# Designing a minibinder against a Bacteroidia restriction enzyme domain

The target was the type I restriction enzyme R protein N-terminal domain-containing protein from Bacteroidia.

Target sequence: MQALKLPPFDARVKEEKGKKHIFDIIRKKFVVLTPEEWVRQHFIHFMLAAKYPASLMAVERMVVVNGLRQRADIVLYNRQGKPALIVECKAPEVPVNNTTLAQAARYNIPLQVDYLVVTNGMDNYCILLDKTGQNHQVIGQMPDFETINGKTV

Starting binder: MKTFEELLEKAELSEEDREFLEQLYKFFKKEKSPKARKNYIQSFVDFIRENGNEGNKEEAAKEMKELLESQ

In silico complex, binder last:
Amino acid sequence: MQALKLPPFDARVKEEKGKKHIFDIIRKKFVVLTPEEWVRQHFIHFMLAAKYPASLMAVERMVVVNGLRQRADIVLYNRQGKPALIVECKAPEVPVNNTTLAQAARYNIPLQVDYLVVTNGMDNYCILLDKTGQNHQVIGQMPDFETINGKTV
Amino acid sequence: MKTFEELLEKAELSEEDREFLEQLYKFFKKEKSPKARKNYIQSFVDFIRENGNEGNKEEAAKEMKELLESQ
């Protein structure tokens, strides 16, 4: 698989009937290894290395976010029981630029999560959304997990 | 009243979905804030309604709400 600009991890890969599979430590199973799955698995391990709790991640499942059905690559819940950060993973060849980020931010306004990440494994963007949905700010790095939870001030 | 695990079984959630909710339940059990507990309960109910079997998910979600509110 292609080298990404995300930290490497010790990937468990096997082949079954001519298709490569990668072990997903959140879903605890092997899944078909596609270019997008390669990005998703790298980002999961990146988040774990940054001390995001595995037990608060939902991967590749339908969840309800602010009353809306959402199939998300990764959803992180905060310690207050709410979805707080969404990651959209793209294959490495799919461009991620300022136009696509603005579109992603606008599309995700109704979800009212605090953070949206868009990544193709080569370019990684974290977007802070305000509660009105009127503004978004591209921030230079992922917030730490305590920042995601520390809204009590 | 059924246990948390019995309600997950009643909803006929996949093994993966049950595992996720069991992990989330560990955080719920430690949470004392009434607002946060309400958020968790809503997340459990929503997840069951979205991912449970059509024939039993609404009743399982209702019973889950009642169970968690009693704790």

All structures and outcomes here were computed rather than measured, and real binding may differ.

## Asn39, Tyr40 and the charged contacts

In round 1, N39Y was predicted to weaken affinity greatly. Asn39, on binder helix 3, had hydrogen-bonded to the backbone of target Gln80 and rested against Gly81 and Lys82 in the same loop. The variant could not be placed reliably on the target, perhaps because tyrosine could not reproduce the short amide's fit.

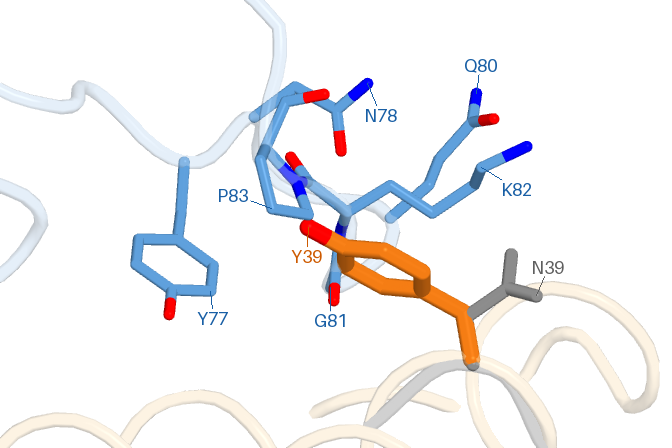
N39Y overlaid on the earlier pose near target Gln80, Gly81 and Lys82, with the old side chain gray, the new one orange and target residues blue. The close-ups each come from a single predicted structure, whose polar contacts are dashed; the text goes by what most predictions agree on, which may be fewer bonds.

For E16S/N39S, in round 2, the computed consequence was a large loss in complex formation, with no dependable docking arrangement. Glu16, on binder helix 2, had formed a salt bridge with target Lys29. Serine lacked that charge and, at position 39, had less reach toward the target loop. Either change could have been responsible.

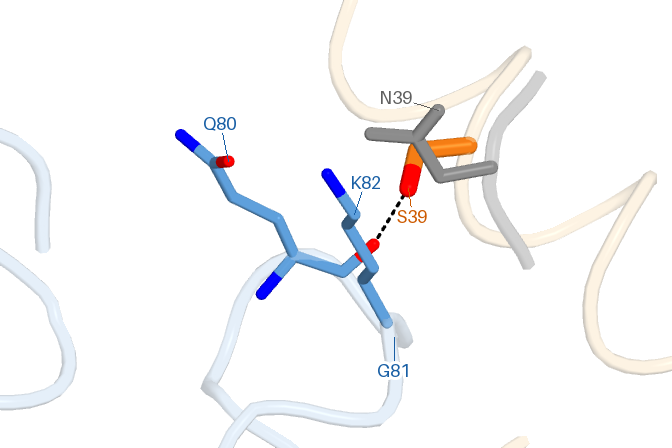
N39S beside target Gln80, Gly81 and Lys82.

The round 3 mutant, D17E, was classed as affinity-neutral in the prediction. Asp17, on binder helix 2, had paired with target Arg61, whereas the longer glutamate only grazed it. That salt bridge appeared dispensable, and the starting sequence remained the working design.

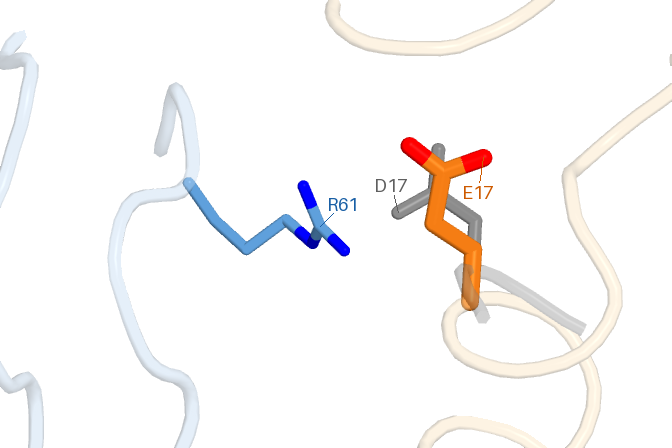
D17E beside target Arg61.

With F27Q/N39T, in round 4, binding was expected to be severely compromised. Binder Phe27, on helix 2, had lain against target Leu56. The pair exchanged that ring for a polar chain and the binder's Asn39 for a shorter, branched residue. No clear binding geometry emerged, and the two effects could not be separated.

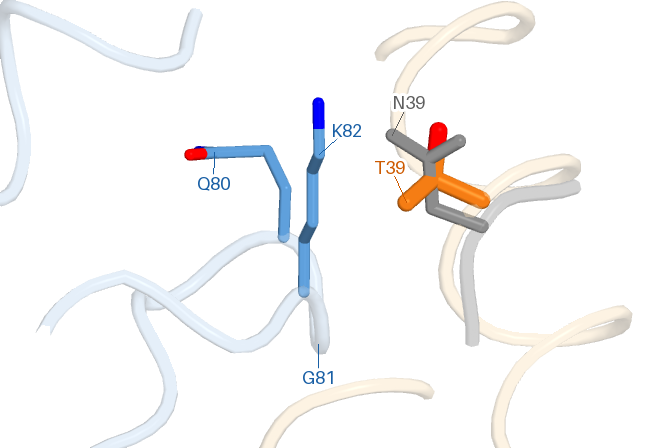
N39T beside target Gln80, Gly81 and Lys82.

In round 5, Y40N/E50L sharply lowered predicted affinity and left the complex unresolved. On binder helix 3, Tyr40 had hydrogen-bonded to the backbone of target Arg79 and covered the loop through Gly81. Binder Glu50 had contacted target Met62 and Val64 and formed a salt bridge with Arg69. Asparagine probably could not span the loop, and leucine offered no charge.

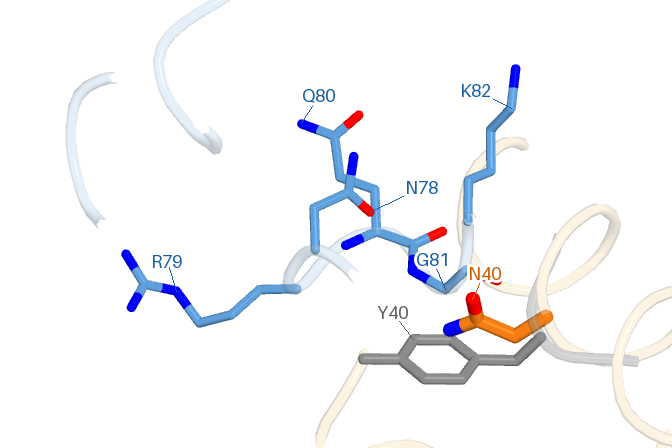
Y40N overlaid on the earlier pose near target Arg79, Gln80 and Gly81.

## Helix 2 and the middle of helix 3

Round 6, E19R/F20L, brought a loss in modelled complex formation. On binder helix 2, Glu19 had paired with target Lys28, while Phe20 sat against target Met57, Ala58 and Tyr77. Arginine could have repelled the lysine, and leucine offered less surface to the hydrophobic patch, but the variant's placement was too uncertain to confirm either explanation.

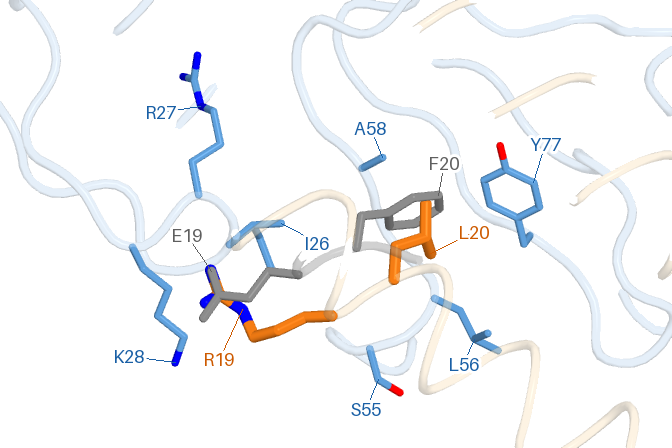
E19R/F20L near target Lys28, Leu56, Ala58 and Tyr77.

In round 7, the S14D mutant was computed to be affinity-neutral. Binder Ser14, in a loop, had made no lasting contact, whereas aspartate formed a salt bridge with target Arg61. Binder Phe20 also gained contact with target Leu56, but binder Phe47 lost its contact with Arg61. These changes may have offset one another, and the substitution was not kept.

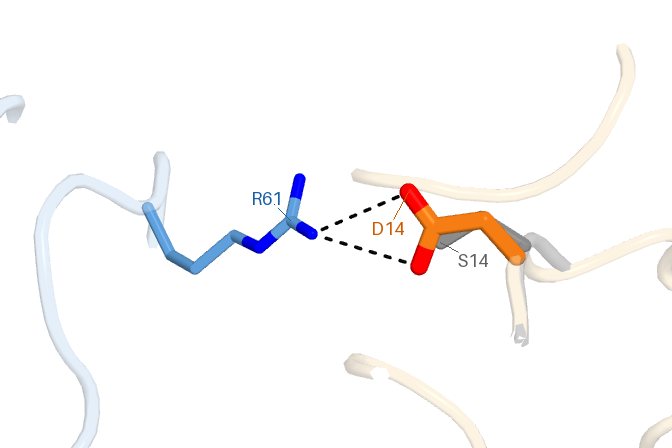
S14D beside target Arg61.

If S43F were made, as in round 8, binding would probably be badly compromised. Ser43, on binder helix 3, had hydrogen-bonded to the backbone of target Gly81. Phenylalanine had no hydroxyl and added bulk where the chains approached closely, which could explain why no convincing complex formed in the model.

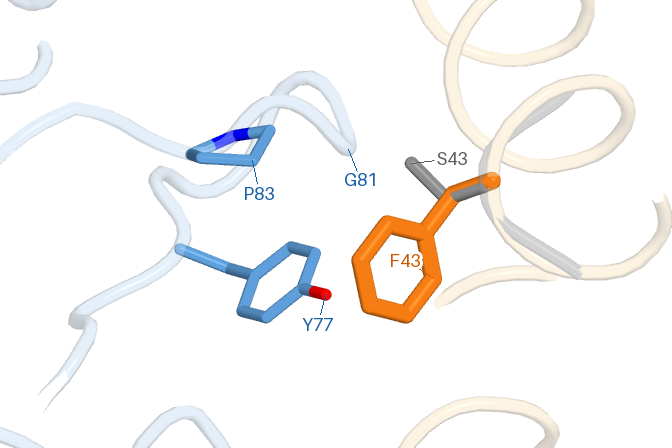
S43F overlaid on the earlier pose near target Tyr77, Gly81 and Pro83.

In round 9, L24H/E50G was predicted to weaken affinity greatly, and the binder found no well-defined position. Its Leu24, on helix 2, had only brushed target Leu56. Histidine put a polar ring at that hydrophobic spot, while glycine removed the side chain that had paired with target Arg69 and may have loosened helix 3.

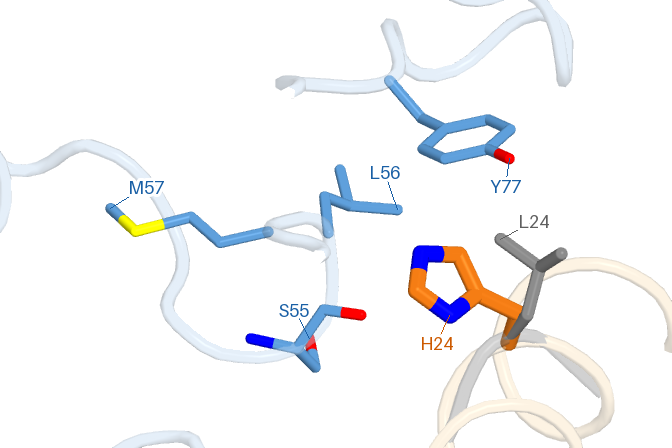
L24H overlaid on the earlier pose near target Leu56, Met57 and Tyr77.

F27N, in round 10, made essentially no difference to computed complex formation and was not adopted. The binder's ring had packed against target Leu56, whereas asparagine only skimmed Ser55 and Leu56. This tolerance suggested that N39T had been the likelier cause of the loss in round 4, although glutamine was never tested alone.

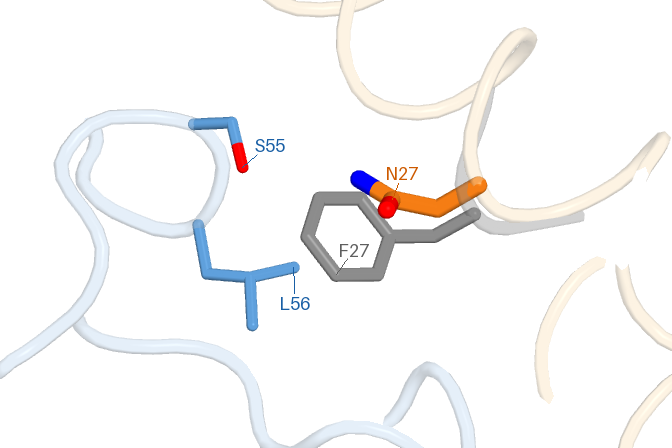
F27N beside target Ser55 and Leu56.

## Along helix 3 and its flanks

The round 11 mutant, N51G, was classed as affinity-enhancing in the prediction and became the working design. Asn51, at the end of binder helix 3, had hydrogen-bonded to the backbone of target Met62. Glycine made no persistent contact, though binder Phe27 gained one with target Ser55. The contacts did not readily explain the gain; glycine may have eased the turn out of the helix.

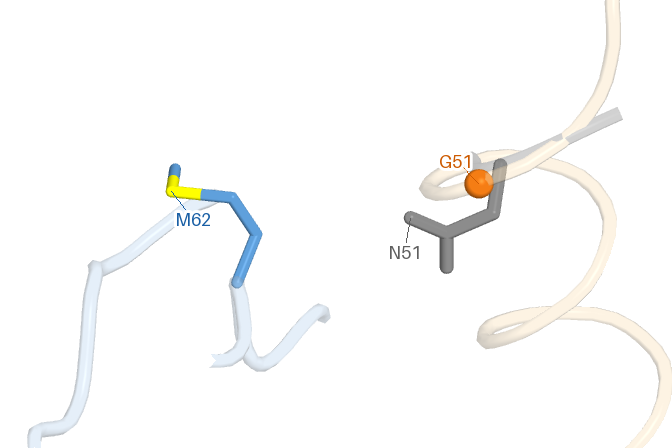
N51G beside target Met62.

With Q23G/S43Y added in round 12, binding was expected to suffer severely, and no credible arrangement was found. Gln23, on binder helix 2, had made only marginal contact with target Ser55, but glycine could have destabilized that helix. Tyrosine at binder position 43 retained a hydroxyl, though probably too far out to replace serine's bond to target Gly81.

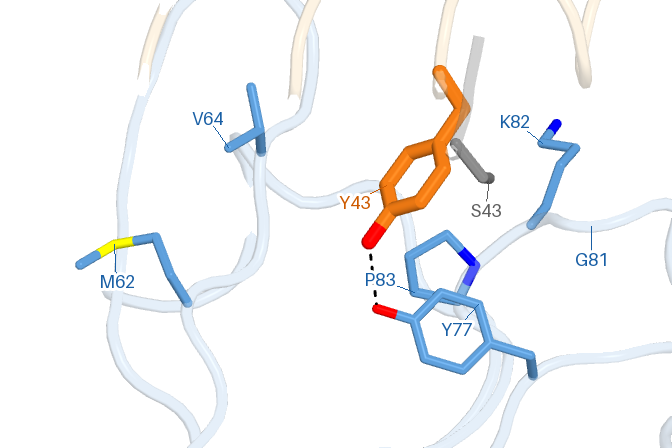
S43Y near target Tyr77, Gly81, Lys82 and Pro83.

In round 13, N39G/E50K greatly reduced predicted affinity and left the binder's position uncertain. Glycine removed the amide that had bonded to target Gln80, and lysine put a positive charge where glutamate had paired with target Arg69. Both were plausible causes.

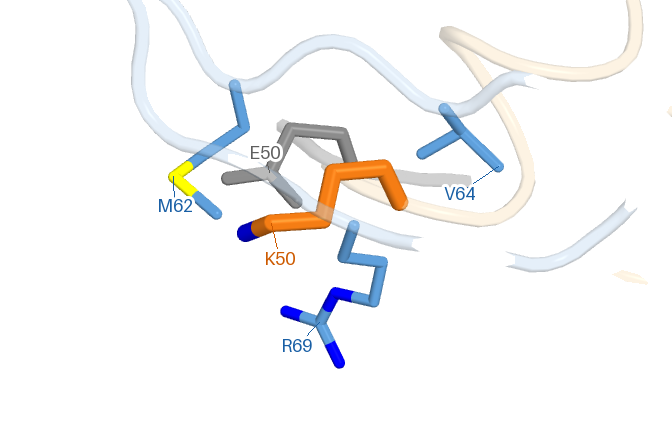
E50K near target Met62, Val64 and Arg69.

Round 14, S33D/A36I, produced a large gain in modelled complex formation, and both substitutions joined N51G in the working design. Binder position 33, in the loop before helix 3, made no steady target contact as either residue, though aspartate may have stabilized the start of the helix. Ile36 lay against target Gln80 as alanine had, with more surface to offer.

Farther along, binder Glu50 gained a salt bridge with target Arg61, packing with Val63 and a backbone hydrogen bond to Arg69. Binder Glu16 and Asp17 lost their salt bridges to Arg61, and binder Tyr40 lost its packing against target Arg79. The interface seemed to have settled differently, but neither substitution could be credited alone.

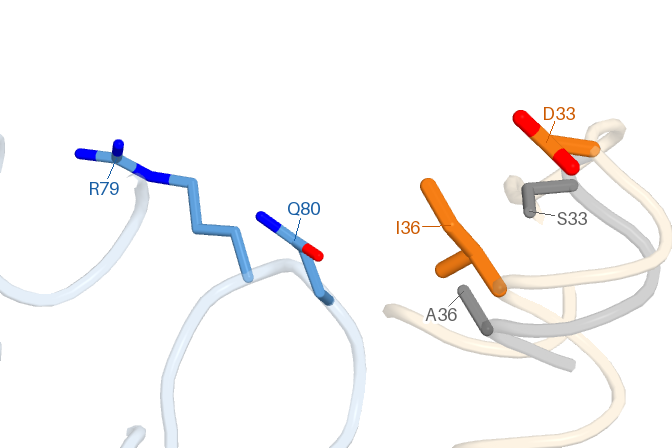
S33D/A36I near target Arg79 and Gln80.

## The aromatic residues and Ser43

In round 15, the F20W/F47E mutant was computed to be strongly affinity-reducing, without a trustworthy docked structure. Binder Phe20 had fitted against target Leu56, Met57, Ala58 and Tyr77, where tryptophan may have been too large. Phe47, on binder helix 3, had rested on target Arg61. Glutamate offered that arginine a complementary charge but gave up the ring's broad surface.

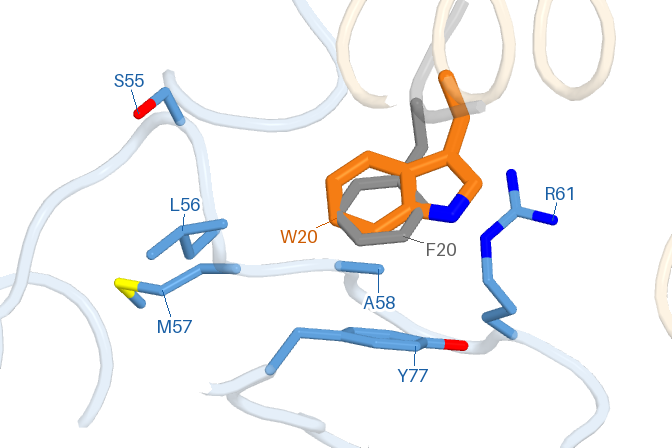
F20W near target Leu56, Met57, Ala58 and Tyr77.

If Q23V/F47L were made, as in round 16, binding would probably be much poorer. Binder Val23 met target Ser55 more fully than glutamine had, but Leu47 no longer packed on target Arg61 and scarcely reached Tyr77. Binder Asp17 and Glu19 regained salt bridges, while Phe20 lost target Met57, Glu16 lost its packing on target Lys29, and Phe27 shifted from target Ser55 toward Arg79. Losing the ring at position 47 may have unsettled the fit, although valine could also have contributed.

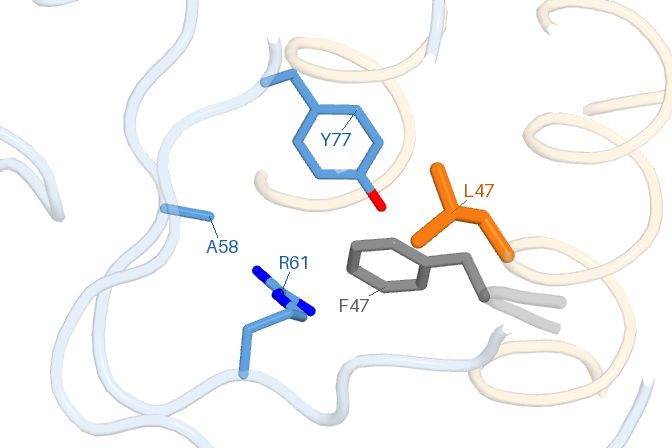
F47L near target Ala58, Arg61 and Tyr77.

In round 17, S43Q was predicted to weaken affinity greatly, and the complex again became ill-defined. Glutamine could donate a hydrogen bond but was probably too long to replace serine against target Gly81. Together with the phenylalanine and tyrosine variants, this pointed to a size limit at binder position 43.

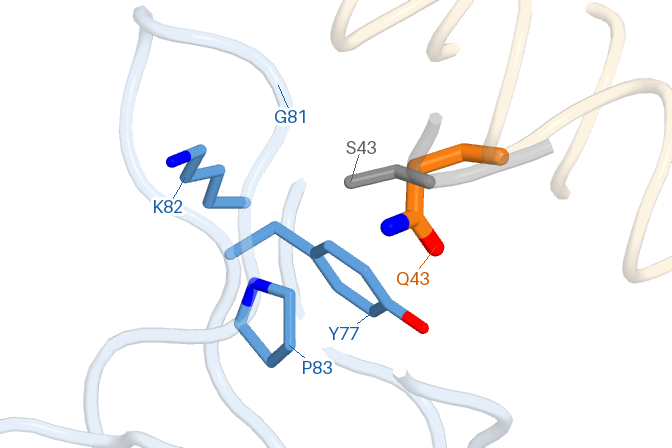
S43Q near target Tyr77, Gly81, Lys82 and Pro83.

For Y40F, in round 18, the computed consequence was a large loss in complex formation. The binder's phenylalanine packed against target Arg79, Gln80 and Gly81 but could not hydrogen-bond to the Arg79 backbone. Binder Glu50 also lost target Arg61 and Val63, and new contacts from binder Asp17, Gln23 and Phe27 apparently did not compensate. The tyrosine hydroxyl thus seemed to help align the whole helix.

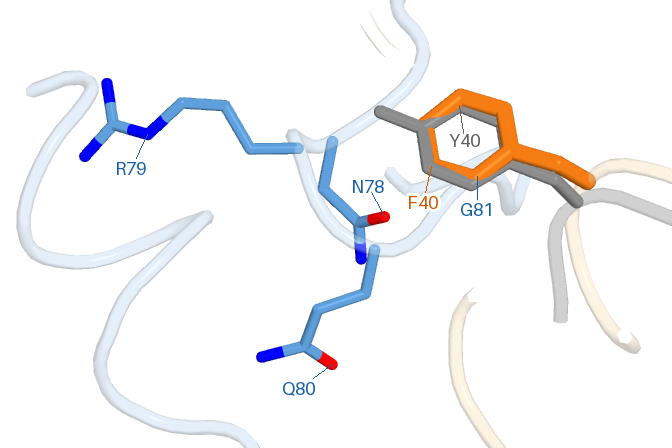
Y40F near target Arg79, Gln80 and Gly81.

## What the target wants from a binder

The best design was S33D/A36I/N51G, from round 14. It had a confidently modelled interface and was predicted to bind far better than the starting binder.

Final binder: MKTFEELLEKAELSEEDREFLEQLYKFFKKEKDPKIRKNYIQSFVDFIREGGNEGNKEEAAKEMKELLESQ

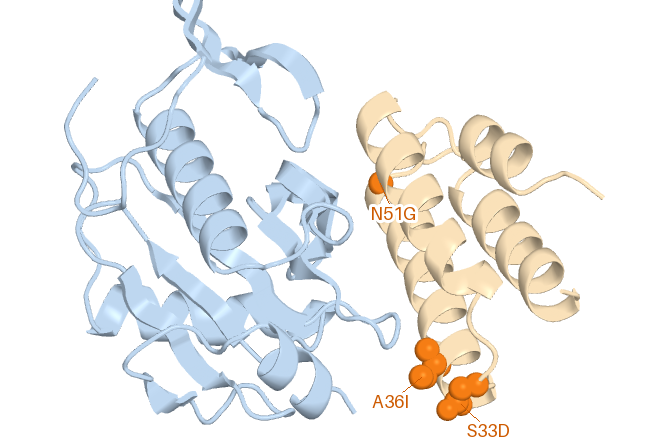
The final complex, with the target pale blue, the binder pale orange and side chains differing from the start shown as orange spheres.

Above all, the predictions favored precise hydrogen bonds to the backbone of the target's Arg79–Gly81 loop. The binder supplied these through a short amide at position 39, a tyrosine hydroxyl at 40 and a small serine at 43. Single substitutions supported the importance of each.

The models also favored phenylalanine at binder position 20, against target Leu56–Ala58 and Tyr77, and at 47, against target Arg61. Glutamate suited binder position 50, between target Arg61 and Arg69, and position 16, beside target Lys29. These preferences were less certain because they came from paired substitutions. Gly51 and the Asp33/Ile36 pair were favored at the ends of helix 3, while binder positions 14, 17 and 27 tolerated the single changes tried.

The predictions argued against bulk at binder positions 39 and 43, removal of the Tyr40 hydroxyl and, more tentatively, replacement of Phe20, Phe47 or Glu50. An added salt bridge did not by itself ensure better predicted binding.